# A nanobody against Large protein

The target is Large protein, possibly a single domain of it: MQADVVANGDHSMALSGNIQLARGEIVPGTDAHHIVSRTHRLAKFSRKYLFDWRIGIDDADNGVFLPRAPGANIAGLEKANAHDPIHSKLYHATVAARLLGRRTDGAAAGRAELQSMRADMIAGVFPYRRA

The starting nanobody, numbered sequentially along its chain: QVQLVESGGGSVQAGGSLRLSCAASGSTVSDLATGWYRQAPGKQRELVAAIVGGDYTNYADFVKGRFTISRDNAKNTVYLQMNSLKPEDTAVYYCKAILLSRSRTYSNKAYWGQGTQVTVSS

The predicted pose of the binder on its target:
Amino acid sequence: MQADVVANGDHSMALSGNIQLARGEIVPGTDAHHIVSRTHRLAKFSRKYLFDWRIGIDDADNGVFLPRAPGANIAGLEKANAHDPIHSKLYHATVAARLLGRRTDGAAAGRAELQSMRADMIAGVFPYRRA
Amino acid sequence: QVQLVESGGGSVQAGGSLRLSCAASGSTVSDLATGWYRQAPGKQRELVAAIVGGDYTNYADFVKGRFTISRDNAKNTVYLQMNSLKPEDTAVYYCKAILLSRSRTYSNKAYWGQGTQVTVSS
Repeated sequence: MQADVVANGDHSMALSGNIQLARGEIVPGTDAHHIVSRTHRLAKFSRKYLFDWRIGIDDADNGVFLPRAPGANIAGLEKANAHDPIHSKLYHATVAARLLGRRTDGAAAGRAELQSMRADMIAGVFPYRRA
Repeated sequence: QVQLVESGGGSVQAGGSLRLSCAASGSTVSDLATGWYRQAPGKQRELVAAIVGGDYTNYADFVKGRFTISRDNAKNTVYLQMNSLKPEDTAVYYCKAILLSRSRTYSNKAYWGQGTQVTVSS
């Protein structure tokens, strides 16, 4: 049967808790998604940018609740990018490029960029496959 | 049911210290994401500090290293140590907890304490 690959470790719970404390309770049936991946090799430079800004990997600004699969009927997330297909080379390259563009602008700009990427994912327009 | 009881508020002169306690019952604090919030009259409630899972902590920018959040699992209590207090810190302080679940079908519920007054005189 399906193997649930959603991270059940301390980091996934910490991210979820940080999002909920900062932005309020979310709609059930979603996963907490790290915008900059905690472990993926293609997120290496993105992790360095967060480190330089002293933004923790489980910081609420590095997180967003997303539906697991496309077409989920979850209020407020009807158009959102889905978590399962999002982890692509294009996804990680896009995150790195957007953070790189802010790397010398200070932590506030880094946080603003994370927030902008979160908004794009909620709107369903964050690139993860060719257009 | 998770219940939260704050204590440790009071009056103190600027530069002084207070330690707030949030005693939890109905769940262990290690299963909670816990945050301290404050609300001054006429202002919105704002997050001050949080402690979540594996002792991940974070602080609002206005804290500037003056406050430390911690937990004591044996006493099932979360603390906010507040040092170098300023009159601007005057507010009602609230403890909030969210019971975390690894189940993706579980809706996390938030619990609030009653609040404890902190007054810092110049």

All structures and binding effects here are computed predictions, not laboratory measurements.

## CDR3 and the face of the target helix

The first mutant is p.Ser103Asp + p.Tyr106Arg, at two CDR3 positions that have no steady contact with the target. It is a better predicted binder and becomes the template, the design on which further replacements are made. Asp103 still has no partner, Arg106 grazes target Ile26 and Pro28, and framework Leu47 now rests against target Ala22. These modest changes do not clearly explain the gain.

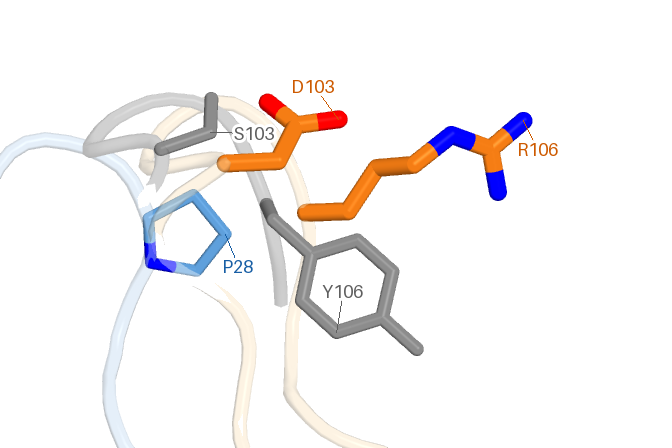
p.Ser103Asp and p.Tyr106Arg with target Pro28, showing old side chains in gray, new ones in orange and target residues in blue. Each close-up shows one of several predicted models, with close polar atoms joined by dashes; the text goes by what most predictions agree on, which may be fewer bonds.

Next comes p.Ala33Phe + p.Ile98Leu + p.Thr105Ile + p.Ser107Gly. Ala33 in CDR1 lies against target Gly17 and Leu21, and Ile98 in CDR3 against Gln20 and Leu21, all helix residues. Thr105 brushes target Pro28, as does Ser107, which also skims Glu25 and Ile26. The mutant ranks far lower, with no reliable binding mode. An aromatic ring may not fit where alanine's methyl group meets the helix, though any of the four replacements could contribute.

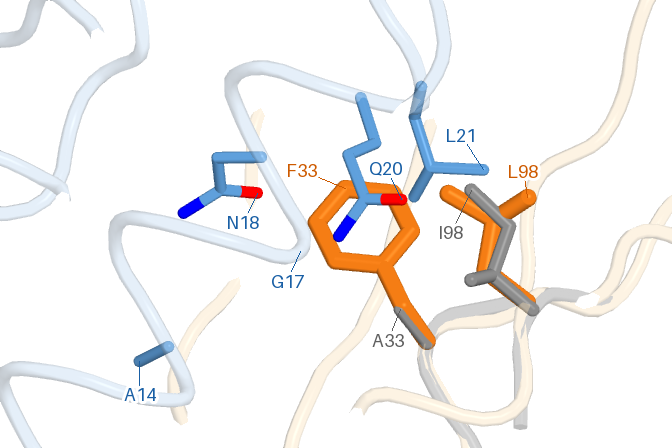
p.Ile98Leu and p.Ala33Phe overlaid on the template's pose, with target Gly17, Gln20 and Leu21.

In p.Ile98Arg + p.Arg102His, the isoleucine again leaves its place on target Gln20 and Leu21, while Arg102 in CDR3 gives up a side chain that leans on target Met13. The modelled interaction gets much weaker, and the nanobody cannot be placed with confidence. A charged group probably suits leucine's nonpolar surface poorly, and histidine may lack arginine's reach.

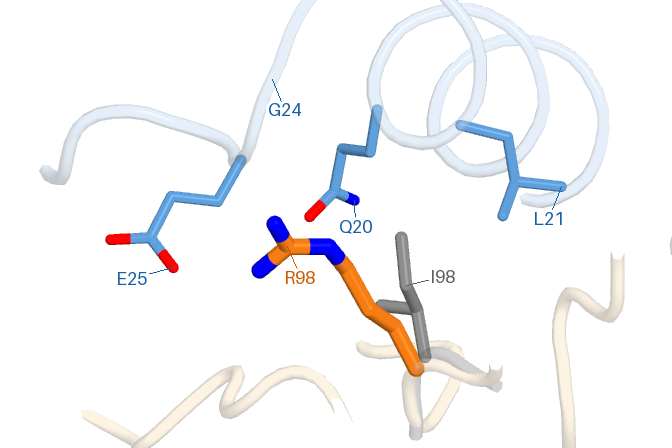
p.Ile98Arg overlaid on the template's pose, with target Gln20, Leu21 and Glu25.

The mutant p.Ile98Val + p.Leu100Ile + p.Arg104Gly + p.Ser107Thr stays within CDR3. Ile98 covers target Gln20 and Leu21, Leu100 meets Met13, and Ser107 sits lightly by Glu25, Ile26 and Pro28. Arg104 forms a salt bridge with target Asp31 and a backbone-to-backbone hydrogen bond with Gly29, close to the like-charged Arg68. The combination is predicted to destabilize the complex severely, leaving no dependable pose. Glycine cannot form the salt bridge, a plausible cost alongside the reshaped nonpolar side chains.

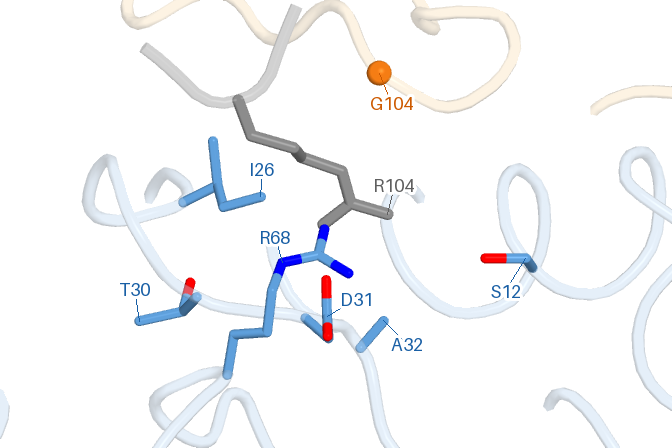
p.Arg104Gly overlaid on the template's pose, with target Thr30, Asp31 and Arg68.

With p.Ala33Val + p.Ser107Thr, two small side chains become branched: one on target Gly17 and Leu21, the other at the fringe of target Glu25, Ile26 and Pro28. This is a far poorer predicted binder, and its placement is uncertain. Like the phenylalanine result, it suggests little room at binder position 33, although threonine cannot be cleared of blame.

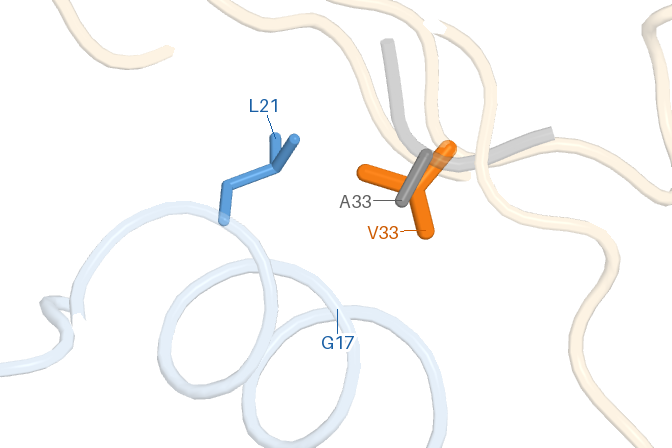
p.Ala33Val with target Gly17 and Leu21.

The pair p.Ile98Val + p.Arg104Gly trims the side chain on target Gln20 and Leu21 and removes the one paired with target Asp31. It ranks far below the template, again without a convincing pose. These two replacements therefore do harm even when Leu100 and Ser107 are intact. Thinner helix packing, the missing charge or a floppier loop could each be responsible.

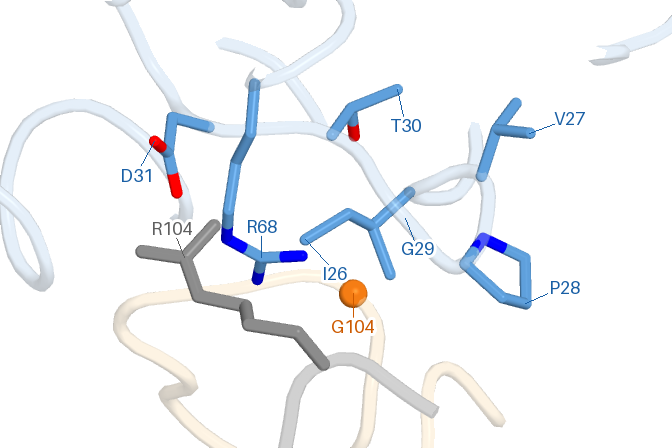
p.Arg104Gly with target Gly29, Asp31 and Arg68.

## CDR2 and the rim of CDR3

In p.Val52Trp + p.Lys96Leu, the CDR2 valine being replaced nestles against target Ala14, Gly17 and Asn18, and the CDR3 lysine lies on target Leu21. The modelled interaction weakens sharply, and no trustworthy arrangement emerges. Alanine and glycine let a binder come very close to a helix, so tryptophan may hold the surfaces apart. The effect of losing the lysine cannot be separated out.

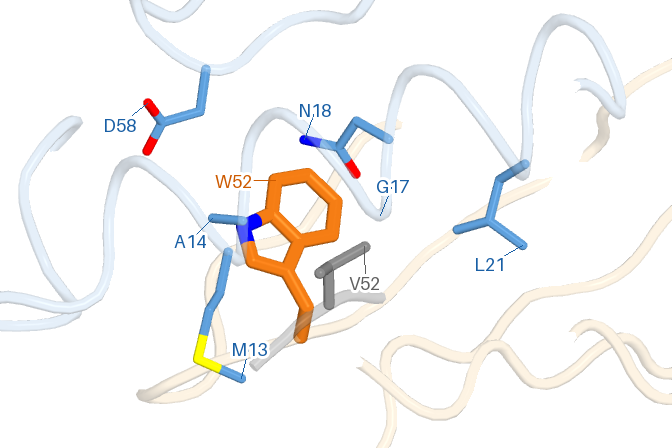
p.Val52Trp with target Ala14, Gly17 and Asn18.

The mutant p.Ser101Thr + p.Ser107Ala alters two CDR3 serines, the first just reaching target Met13 and the second skimming target Glu25, Ile26 and Pro28. It ranks about level with the template, which is retained. Thr101 still brushes Met13, and Ala107 stays near Ile26 and Pro28. The hydroxyl group of Ser107 thus appears dispensable.

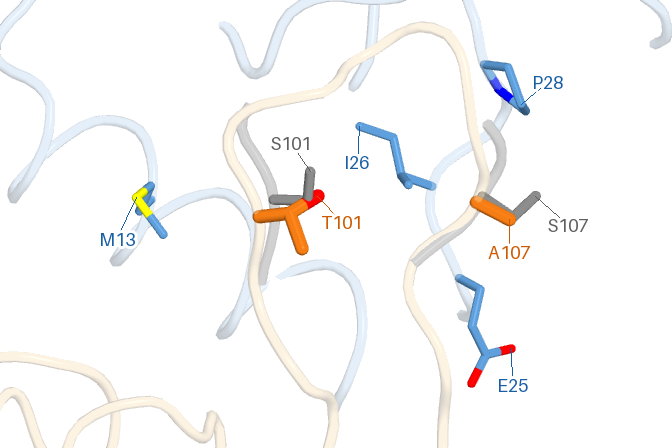
p.Ser107Ala and p.Ser101Thr with target Met13, Glu25, Ile26 and Pro28.

Two loops change in p.Gly53Pro + p.Leu99Glu + p.Arg104Lys + p.Ser107Pro. Gly53 in CDR2 and Leu99 in CDR3 have no lasting target contact. Arg104 holds target Gly29 and Asp31, and Ser107 only grazes the stretch around target Pro28. The set is predicted to stabilize the complex and is carried forward as the template.

Lys104 preserves both the backbone hydrogen bond and the salt bridge, still near target Arg68. Pro107 now packs against target Pro28, Pro53 brushes Ala14, and Leu100 extends its contact to Gly17, while Glu99 has no steady partner. Proline restricts backbone motion, so stiffer loops may add to the closer packing, but no single replacement can be credited.

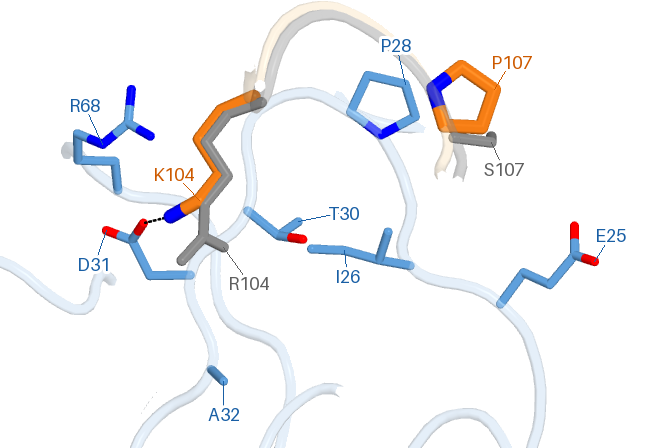
p.Arg104Lys and p.Ser107Pro with target Pro28, Asp31 and Arg68.

Next, p.Pro53Leu + p.Arg106Val replaces light contacts with target Ala14 and Pro28, respectively. The result is a much poorer predicted binder. Leu53 packs against target Met13, whereas Val106 has no steady contact. The contacts hardly account for so large a drop, which may reflect the loss of proline's rigidity or arginine's charge.

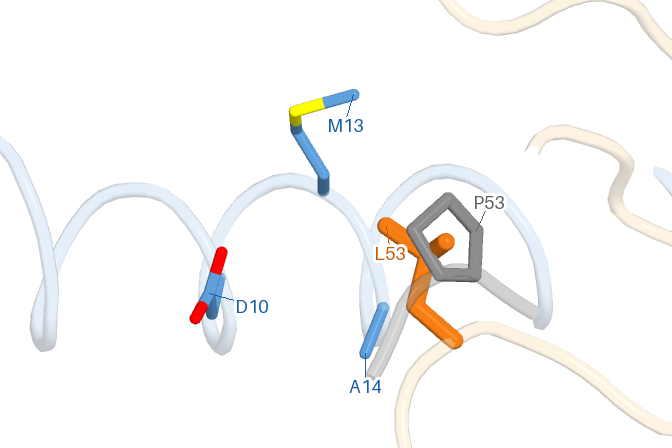
p.Pro53Leu with target Asp10, Met13 and Ala14.

## Around target Leu21 and Met13

The mutant p.Thr34Phe + p.Gly35Glu + p.Ala50Gly + p.Arg102Ile touches all three CDRs. Thr34 and Gly35 in CDR1 lie at the edge of target Leu21, Ala50 in CDR2 grazes Asn18 and Leu21, and Arg102 rests on Met13. It ranks far lower and has no well-defined pose. Added bulk and charge beside Leu21 could obstruct the helix or disturb the nanobody's own fold, though the other replacements may matter too.

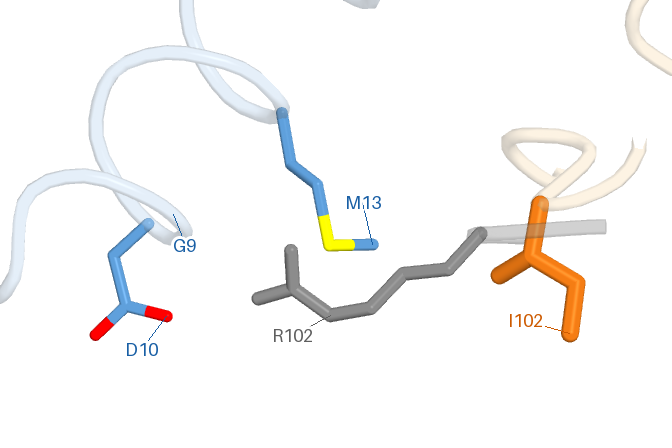
p.Arg102Ile overlaid on the template's pose, with target Gly9, Asp10 and Met13.

Aromatic rings enter with p.Pro53Tyr + p.Gly54Tyr + p.Leu100Trp + p.Lys104Tyr. Pro53 brushes target Ala14, Gly54 has no steady partner, Leu100 covers Met13 and Gly17, and Lys104 binds Gly29 and Asp31. The modelled interaction becomes far weaker, with no credible placement. The rings may crowd the helix, and tyrosine has no positive charge to offer the aspartate.

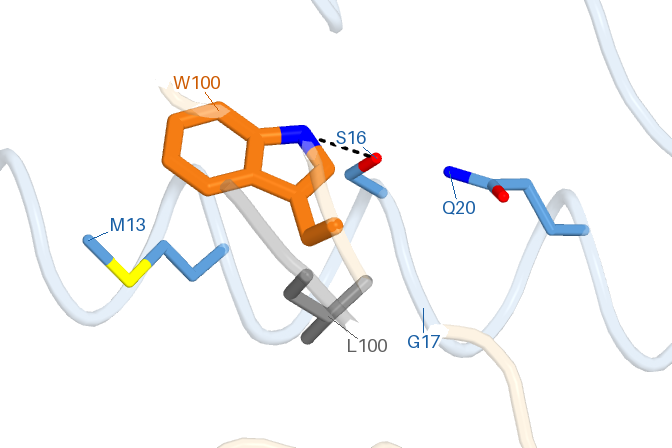
p.Leu100Trp with target Met13, Ser16, Gly17 and Gln20.

In p.Val52Pro + p.Leu100Phe, both old residues meet target Gly17, with Val52 also on Ala14 and Asn18 and Leu100 also on Met13. The pair is predicted to destabilize the complex greatly, and the nanobody shifts.

Phe100 keeps leucine's partners, but Pro52 loses target Gly17. Binder Ala33 leaves target Leu21, and Arg102 leaves Met13, which Pro53 and Lys104 now contact. Lys104 loses its backbone bond to target Gly29, and Arg106 approaches the like-charged target Arg68. Reshaping the side chains on the helix seems to pull distant contacts out of register.

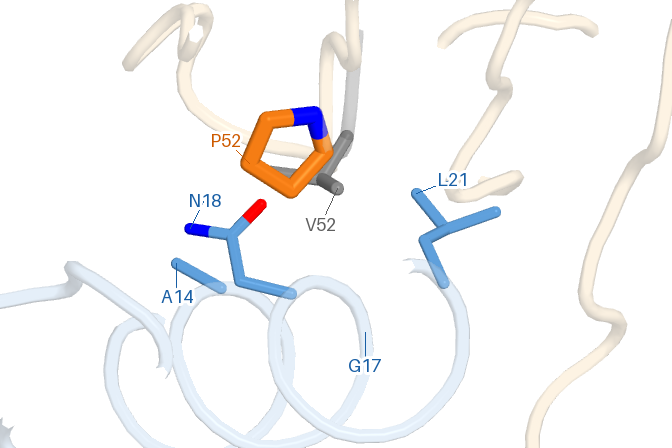
p.Val52Pro with target Ala14, Gly17, Asn18 and Leu21.

## The loops facing target Asp31 and Asn18

The mutant p.Pro53Leu + p.Lys104Gly exchanges the proline beside target Ala14 and the lysine that engages target Gly29 and Asp31. It ranks far beneath the template. Leu53 spreads over target Asp10, Met13 and Ala14, but Gly104 merely grazes Ile26 and Thr30, and Leu100 slips off Gly17. Losing the salt bridge and backbone bond is a likely cost, although Leu53 has also appeared in a poor predicted binder that kept the lysine.

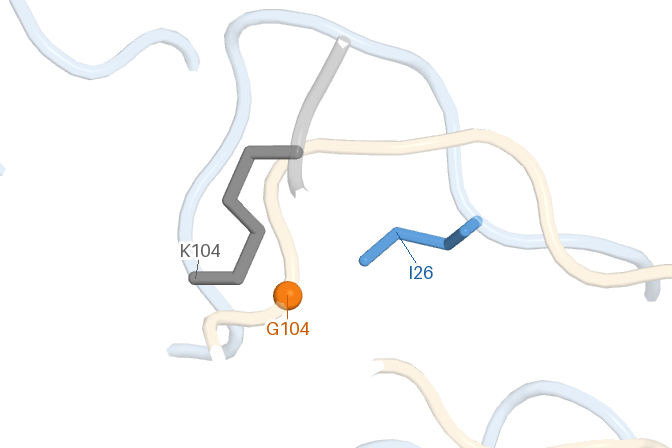
p.Lys104Gly with target Ile26, the template overlaid on the mutant's pose.

In p.Asn58Ser + p.Ala110Ser, the CDR2 asparagine being replaced hydrogen-bonds to target Asn18, and the CDR3 alanine just reaches target Glu25. The modelled interaction gets stronger, and this mutant becomes the template. Ser58 only brushes Asn18, and Ser110 has no steady contact. The contacts do not explain the gain, but that hydrogen bond appears to be expendable.

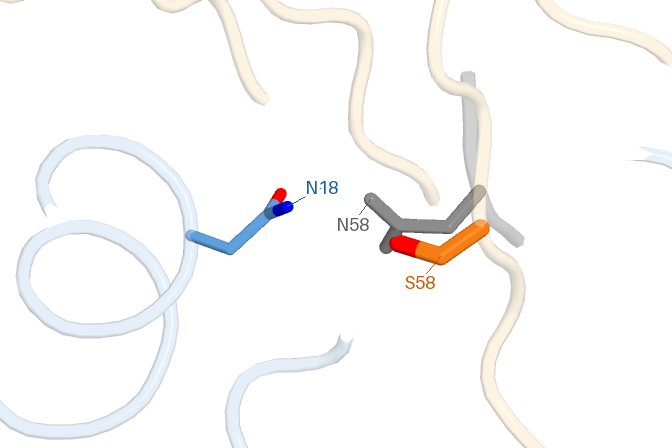
p.Asn58Ser with target Asn18.

## What the target asks of a binder

The best design carries p.Gly53Pro + p.Asn58Ser + p.Leu99Glu + p.Ser103Asp + p.Arg104Lys + p.Tyr106Arg + p.Ser107Pro + p.Ala110Ser. It is a far better predicted binder than the starting nanobody, with moderate confidence in its interface.

Its sequence is: QVQLVESGGGSVQAGGSLRLSCAASGSTVSDLATGWYRQAPGKQRELVAAIVPGDYTSYADFVKGRFTISRDNAKNTVYLQMNSLKPEDTAVYYCKAIELSRDKTRPNKSYWGQGTQVTVSS

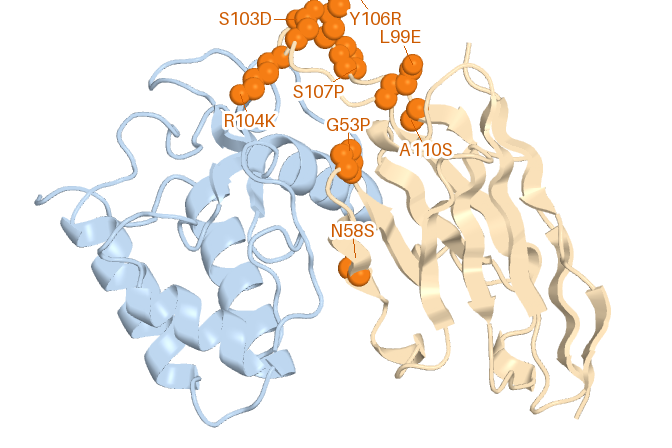
The whole final complex, with the target in pale blue, the binder in pale orange and side chains that differ from the start as orange spheres.

The predictions favor a close fit to the target helix from Met13 to Ala22. That means a small Ala33 on target Gly17 and Leu21, and aliphatic side chains of the original shape elsewhere: Val52 on Ala14, Gly17 and Asn18, Ile98 on Gln20 and Leu21, and Leu100 on Met13 and Gly17. Binder Arg102 also leans on target Met13, and Leu47 on Ala22.

Polar contacts surround this patch, several of them never varied. Binder Tyr37 packs on target Leu21 and hydrogen-bonds to its backbone, and binder Asn108 bonds to target Gln20. Binder Tyr56 lies on target Asn18, Gly56 and Asp58 and bonds to the backbone of Asp59. At binder position 104, the models favor lysine or arginine, which pair with target Asp31 while the backbone bonds to Gly29. Proline is well accommodated at binder positions 53 and 107, beside target Ala14 and Pro28.

The predictions argue against extra bulk or charge facing the helix, even conservative swaps in its closest partners, leucine at binder position 53, and removal of the positive charge at 104. Because every mutant combines replacements, these preferences remain inferences from the overall pattern.